Mutations in a minibinder against an Hpt domain-containing protein

The binder covered a mostly helical surface of an Hpt domain-containing protein from Victivallis vadensis. This surface mixed nonpolar and uncharged polar side chains, with a loop glutamate at one end and an arginine at the other. All structures and changes in binding described here came from computation, not experiment.

Target sequence: MKSAILDHLRENFEITGDNAVMVLDTYCQTLERHVRELGAAINDEDILKIRAVTHSMMGCSSNVGAISILKRAGEINQAAHRRDLSAARRSYALLCEEVRNLD

Starting binder, 94 residues: MSENEKKIEAAADKVDDDLESQFDLIFLILQEINYLKKNGTEEEVEEFMELLEELLKKLRNRKMKKFFRNALVTLEEILEEKRRRREEGEEEED

This is the structural model for those sequences.
């Protein structure tokens, strides 16, 4: 996934080298924070917070081309829209696996 | 001032303590640098450098300060290349 992000930054934005590393590192730090906030929001069953956090995740992920993270955040966002917390928890577990495997 | 420069100014107000704002600001600045490299005049590059210098004075976050200093170095290189091309054009036959 990290190499695909670097390719996306280069191909679509001409962001390479140390700048691409900076963008990727900052994205990963932001993503880790989002995942923690999302987990807390799901545990609190806070639909509005779930939607707000996943919306932010989708924006950042779209910019860097993190397609699998974008898809998981979208699934959780739509599950929250339907008030389907069971689906949100399942997609969140898959999201956490994908984030853990970025390293 | 371009639309991206206005967004950069607004994002910088939030940046010291918010990782998402840091990501957004870095991305906006890199996009503006690439735009100016391709399409910017020397004056537009100089104006953006002045904006980044002004914002750098307000920053407290060490990572963001380092990024801004690196961005300014890149803009200096772009400005020098544009000046060199202008000077080469002035030296052509005519």
């Amino acid at each position: 996934m990290k190499s695909a992000i670097l390719d996306h930054l280069r191909e679509n934005f001409e962001i390479t080298g140390d700048n691409a590393v900076m963008v990727l590192d900052t994205y990963c730090q932001t993503l880790e924070r989002h995942v923690r906030e999302l987990g807390a929001a799901i545990n609190d069953e806070d639909i509005l917070k779930i939607r707000a956090v996943t919306h932010s995740m989708m924006g950042c992920s779209s910019n860097v081309g993190a397609i699998s993270i974008l898809k998981r955040a979208g699934e959780i966002n739509q599950a929250a829209h339907r008030r389907d917390l069971s689906a949100a928890r399942r997609s969140y577990a898959l999201l956490c696996e994908e984030v853990r495997n970025l390293d | 001032m371009s639309e991206n420069e206005k967004k950069i100014e607004a994002a910088a107000d939030k940046v010291d303590d918010d990782l998402e704002s840091q990501f957004d600001l870095i991305f906006l600045i890199l996009q503006e640098i690439n735009y100016l490299k391709k399409n910017g005049t020397e004056e537009e590059v100089e104006e953006f450098m002045e904006l980044l210098e002004e914002l750098l004075k307000k920053l407290r976050n060490r990572k963001m300060k380092k990024f801004f200093r690196n961005a300014l170095v890149t803009l200096e290189e772009i400005l020098e290349e544009k000046r060199r091309r202008r000077e080469e054009g002035e030296e052509e036959e005519d």

Binder helix 2 supplied most of the starting interface, with help from Asp18 in the preceding loop and Phe67 in helix 4. Each design was made from, and compared with, the best one so far, called the reference.

1. The first design carried F27E+N34H in helix 2. Binder Phe27 had rested against target Phe13, Ile15 and Asn63, while binder Asn34 had hydrogen-bonded to the backbone of that Phe13. The variant was predicted to bind less tightly than the reference and was dropped. It could not be placed reliably on the target. A charge beside nonpolar residues may have been costly, but the two mutations were not tested separately.

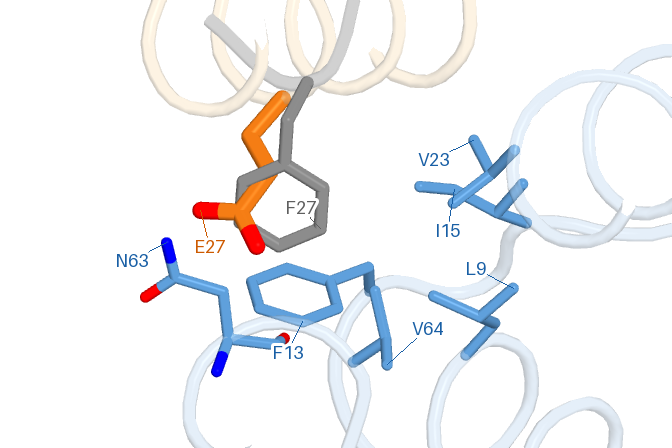
F27E is shown near target Phe13, Ile15 and Asn63, with the old side chain gray, the new one orange and target residues blue. These views use one predicted model apiece and draw its polar contacts as dashes; a bond that most other predictions lack is treated as absent in the text.

2. In Q22N+K38Q, binder Gln22 had only grazed target Thr26, whereas binder Lys38 had formed a salt bridge with target Glu14. The result was likely a poorer binder than the reference, which was retained. Its position on the target was uncertain. Neutral glutamine cannot form a salt bridge, which offered a possible explanation, although the change at position 22 may also have mattered.

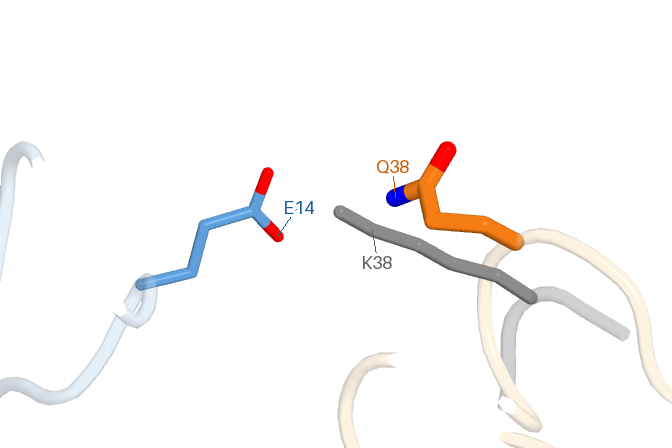
K38Q is shown with target Glu14.

3. Q22A+N34Q altered the binder glutamine that brushed target Thr26 and the asparagine that bonded to the backbone of target Phe13. Compared with the reference, the pair produced looser predicted binding and was discarded. No dependable arrangement of the complex emerged, so contacts could not explain the loss.

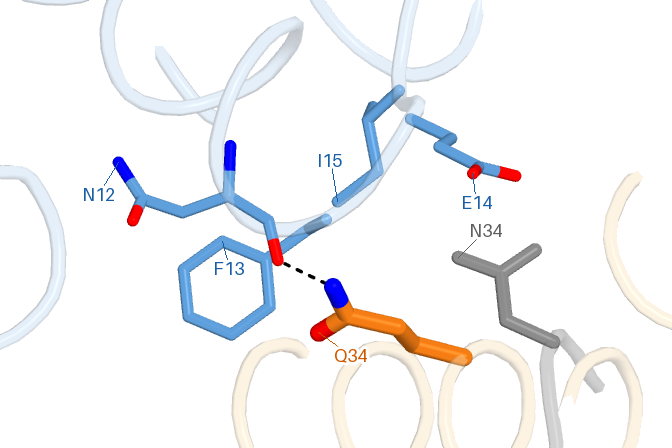
N34Q is shown beside target Asn12, Phe13, Glu14 and Ile15.

4. F27V+K63R changed both contacting helices. Binder Phe27 had lain against target Phe13, Ile15 and Asn63, and binder Lys63 had lightly touched target Thr26 and Gln29. The variant was expected to bind less tightly, leaving the starting design as the reference. Its placement was unresolved, and the loss could not be assigned to either the smaller valine or the bulkier arginine.

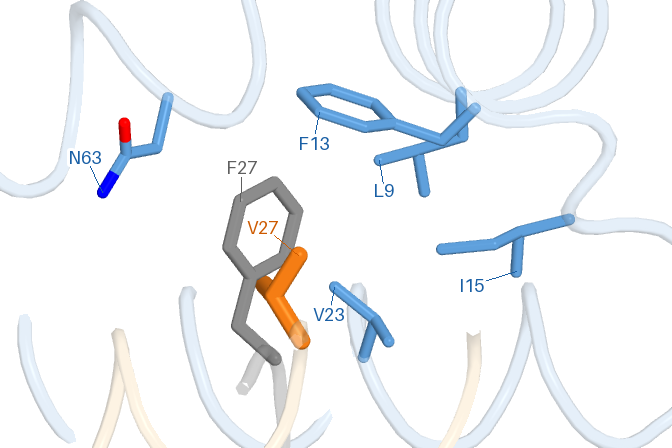
F27V is shown near target Phe13, Ile15 and Asn63.

5. L19I changed the start of helix 2, where binder Leu19 had packed against target Arg33 and made a backbone hydrogen bond to target Thr30. This design was predicted to be a far better binder and became the reference. Ile19 kept the hydrogen bond and spread its packing across target Thr26, Gln29, Thr30 and Arg33. Neighboring binder Glu20 gained contact with Thr30 and a salt bridge to Arg33, while binder Phe23 lost contact with target Asn63. Isoleucine branches closer to the backbone than leucine, and that shape probably seated this end of the helix more snugly.

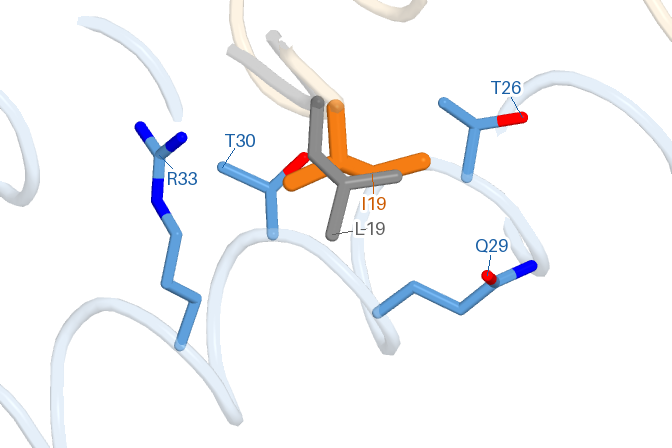
L19I is shown with target Thr26, Gln29, Thr30 and Arg33.

6. The next design carried E20P+I26T. Binder Glu20 had touched target Thr30 and Cys60, paired with Arg33 and hydrogen-bonded to His34; binder Ile26 had rested on target Met22 and Thr26. Relative to the reference, the mutations produced far looser computed binding and were not kept. No reliable complex was obtained. Proline lacks glutamate's charge and restricts the backbone, and threonine offers less nonpolar surface than isoleucine, so either could have contributed.

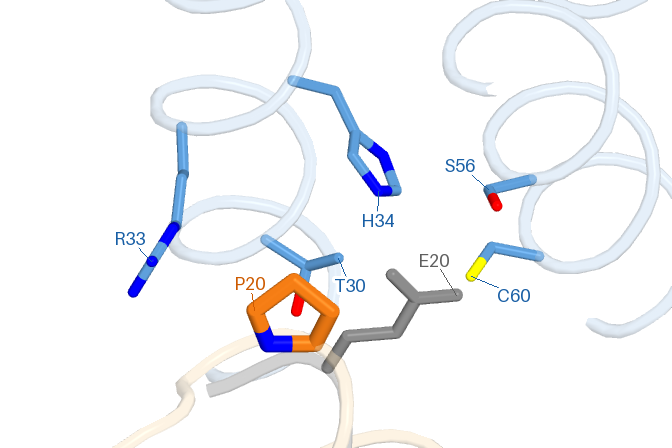
E20P is shown near target Thr30, Arg33, His34 and Cys60.

7. I19K replaced the binder isoleucine that lay across target Thr26, Gln29, Thr30 and Arg33. The variant was predicted to bind far less tightly than the reference, so Ile19 stayed. The new contacts could not be established. A flexible, positively charged lysine probably fitted poorly where a compact nonpolar group had sat, and may have been repelled by Arg33.

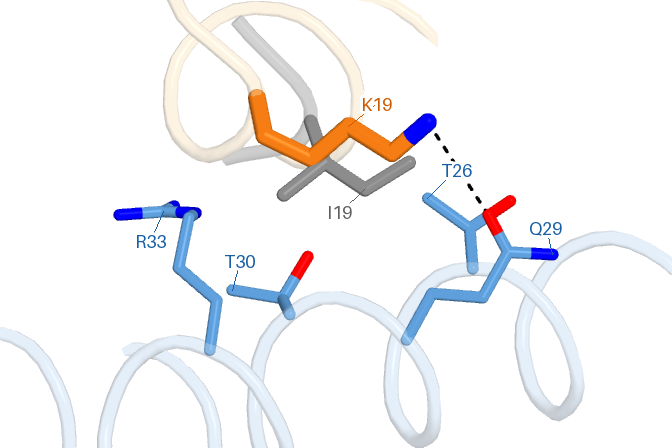
I19K is shown with target Thr26, Gln29, Thr30 and Arg33.

8. F23W+L30F enlarged two residues of helix 2. Binder Phe23 had nestled among target Val23, Thr26, Tyr27, Cys60 and Val64, and binder Leu30 had met target Ile15 and Asn19. The design was expected to be a far poorer binder than the reference and was set aside. It had no well-defined position on the target. Crowding was plausible, particularly around the already enclosed binder position 23, but neither mutation was isolated.

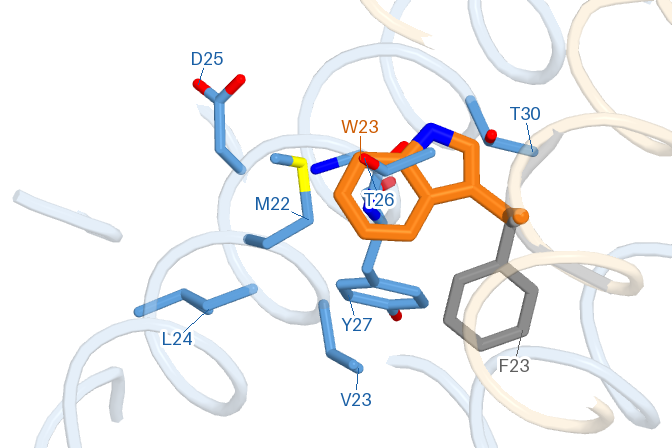
F23W is shown with the variant laid onto the earlier design's pose, near target Met22, Val23, Thr26 and Tyr27.

9. In I26L+E93D, binder Ile26 had contacted target Met22 and Thr26, while Glu93, near the binder's C terminus, had made no lasting contact. The pair produced tighter predicted binding than the reference, and both mutations were carried forward. Leu26 retained the earlier partners and also reached target Val23; Asp93 remained out of steady contact. A better fit of leucine against this largely nonpolar patch seemed the likelier cause, although it was not tested alone.

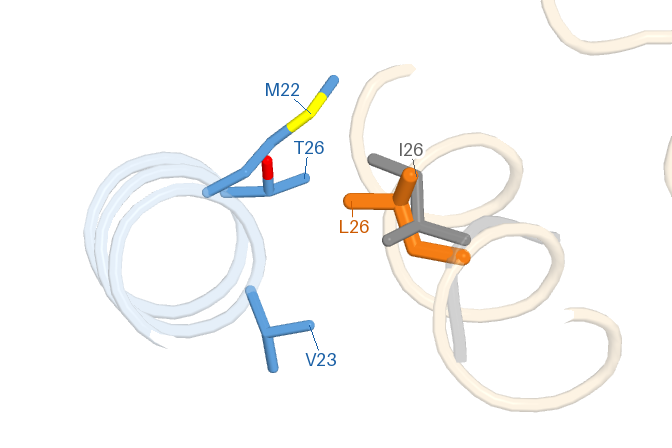
I26L is shown with target Met22, Val23 and Thr26.

10. F27V+N34Y replaced binder Phe27, which had touched target Phe13, Ile15 and Asn63, and binder Asn34, which had bonded to the Phe13 backbone. The variant was predicted to bind more tightly and became the reference. Val27 kept only Asn63, while Tyr34 lay against target Phe13 and Glu14. Binder Lys37 gained a salt bridge to Glu14, and binder Phe23 lost contact with target Val23. The tyrosine ring may have made up for the packing that position 27 gave up at Phe13. Since F27V had also appeared in the weaker design 4, its partner mutation or the intervening changes apparently mattered.

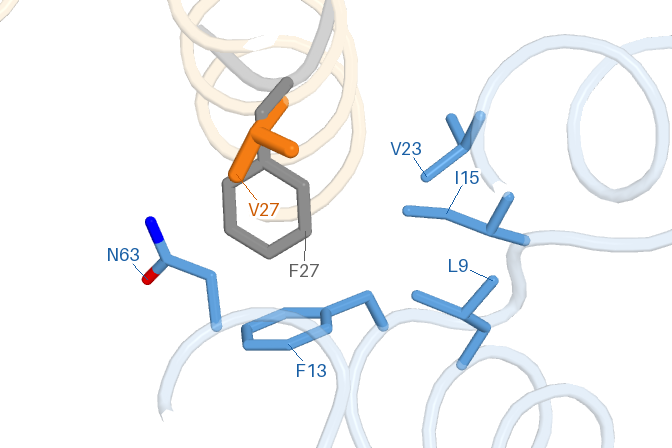
F27V is shown with target Phe13, Ile15, Val23 and Asn63.

11. E20Y+L26P changed the binder glutamate that engaged target Thr30, Arg33, His34 and Cys60, and the leucine that covered target Met22, Val23 and Thr26. The design was predicted to be a far poorer binder than the reference and was dropped. Its binding geometry was uncertain. Proline within helix 2 probably disturbed the backbone, and tyrosine could not preserve the salt bridge to Arg33, but their shares in the loss were unknown.

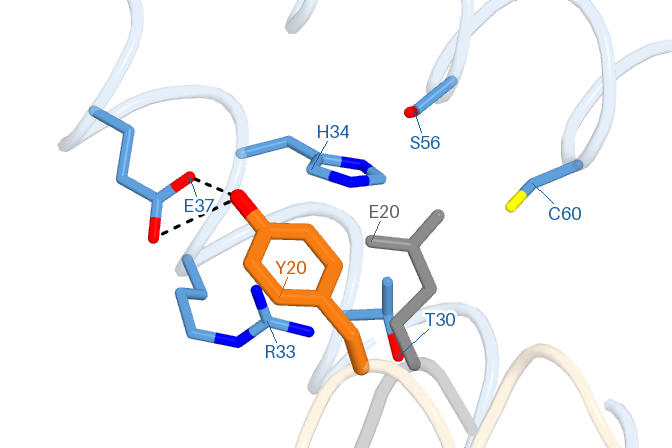
E20Y is shown near target Thr30, Arg33, His34 and Cys60.

12. In D24Y+A71N, binder Asp24 had just reached target Cys60, and binder Ala71 in helix 4 had lacked a steady partner. Compared with the reference, the pair produced tighter modelled binding and was adopted. Tyr24 packed against Cys60 and hydrogen-bonded to its backbone, while Asn71 hydrogen-bonded to target Asn19. Binder Val27 also gained contact with target Val23, and binder Gln31 bonded to target Asn63. Both longer side chains appeared to bridge gaps to the target, so either or both may have helped.

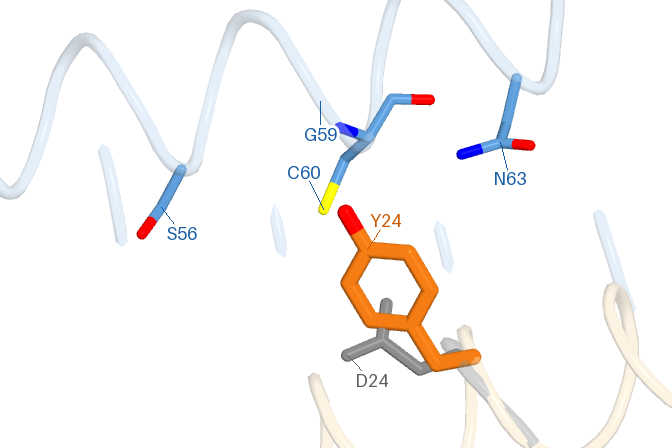
D24Y is shown with target Ser56, Gly59, Cys60 and Asn63.

13. E20F+K37Q altered opposite ends of the interface. Binder Glu20 had paired with target Arg33 and contacted Thr30, His34 and Cys60, and binder Lys37 had paired with target Glu14. The variant was expected to bind far less tightly than the reference and was not kept. No trustworthy placement was found, but neither new residue could form a salt bridge. Every replacement of Glu20 had accompanied a large predicted loss, suggesting a need for its carboxylate, though each came with a second mutation.

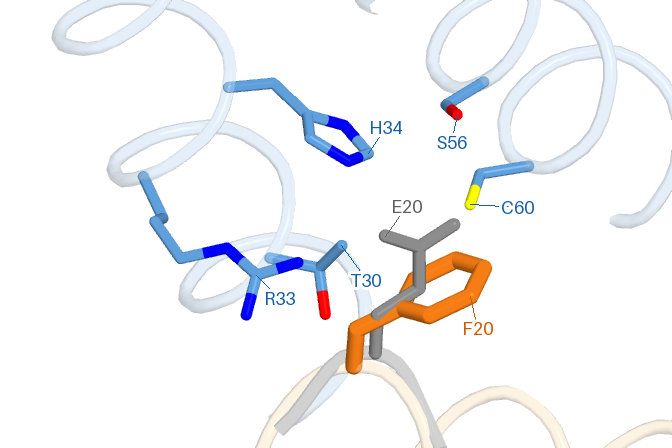
E20F is shown with the variant laid onto the earlier design's pose, near target Thr30, Arg33, His34 and Cys60.

14. N70A shortened a residue in binder helix 4 that had made no persistent contact with the target. Predicted binding was about on par with the reference, which remained unchanged. Ala70 likewise had no steady partner, so this position probably contributed little to the interface.

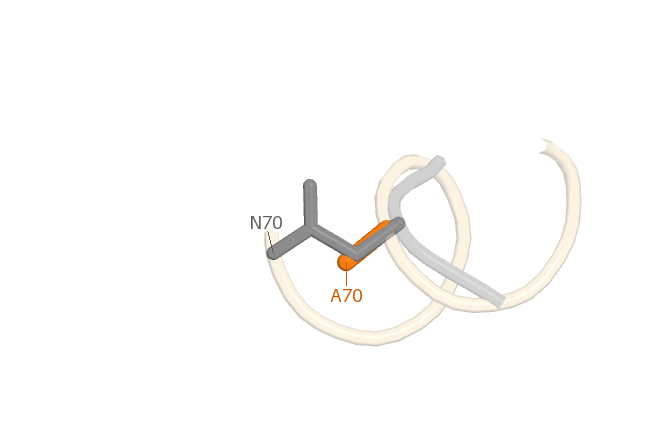
N70A is shown with no target residue close enough to be drawn.

15. Q31A trimmed the binder glutamine that had rested on target Phe13 and hydrogen-bonded to target Asn63. Against the reference, it produced looser predicted binding, and Gln31 was retained. Ala31 still touched Phe13, but the hydrogen bond disappeared, as did the contact between binder Val27 and target Val23. The glutamine amide probably helped hold this stretch of helix against the target.

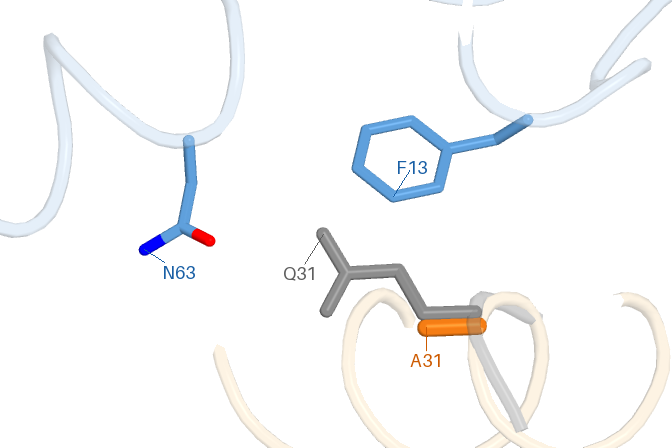
Q31A is shown with target Phe13 and Asn63.

16. L30M replaced the binder leucine that had sat against target Ile15 and Asn19. The variant was predicted to bind less tightly than the reference and was discarded. Met30 contacted target Leu9, Phe13 and Ile15, and binder Lys63, Lys66 and Phe67 gained contacts with target Thr26, Met22 and Asn19, respectively. However, target Cys60 lost its packing with binder Glu20 and its hydrogen bond with binder Tyr24, and binder Leu26 left target Met22. The longer methionine may have shifted the binder, trading helix 2 contacts for less useful ones in helix 4.

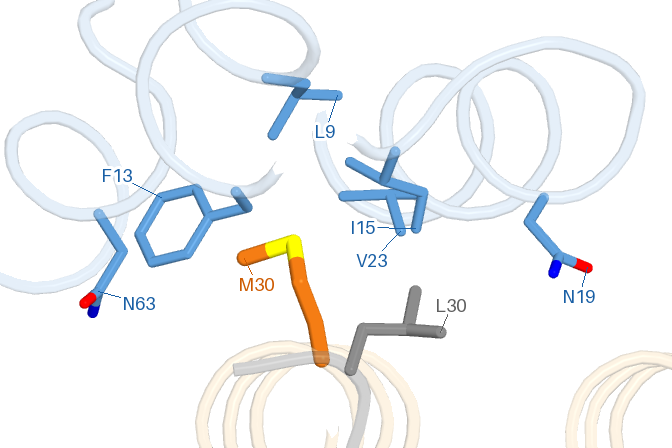
L30M is shown near target Leu9, Phe13, Ile15 and Asn19.

The best design overall was design 12, which carried L19I+D24Y+I26L+F27V+N34Y+A71N+E93D. It was predicted to bind far more tightly than the starting binder, and its interface was modelled with confidence.

Final binder: MSENEKKIEAAADKVDDDIESQFYLLVLILQEIYYLKKNGTEEEVEEFMELLEELLKKLRNRKMKKFFRNNLVTLEEILEEKRRRREEGEEEDD

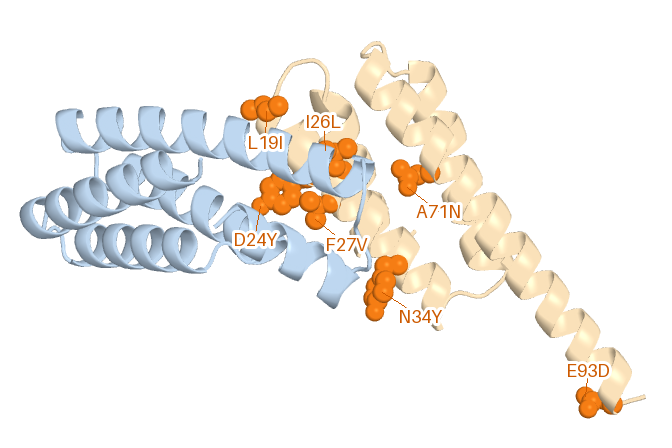
The whole final complex is shown with the target pale blue, the binder pale orange and the side chains that differ from the start as orange spheres.

Taken together, the predictions favored a closely fitted nonpolar face on binder helix 2. It comprised isoleucine at position 19 against target Thr26, Gln29, Thr30 and Arg33, phenylalanine at 23 among target Tyr27, Cys60 and Val64, leucine at 26 over target Met22 and Val23, and leucine at 30 beside target Ile15. Valine served at binder position 27 when accompanied by tyrosine at 34. Around this face, the favored design placed hydrogen-bonding side chains: binder Tyr24, Gln31 and Asn71 met the target's Cys60 backbone, Asn63 and Asn19, respectively, though only Gln31 was tested alone. Complementary charges closed each end, with binder Asp18 and Glu20 facing target Arg33, and binder Lys37 and Lys38 facing target Glu14.

The predictions disfavored lysine at binder position 19, methionine at 30 and alanine at 31. On the less certain evidence of paired mutations, they also argued against replacing Glu20, neutralizing the lysines near target Glu14, enlarging positions 23 and 30 together, or putting proline in helix 2.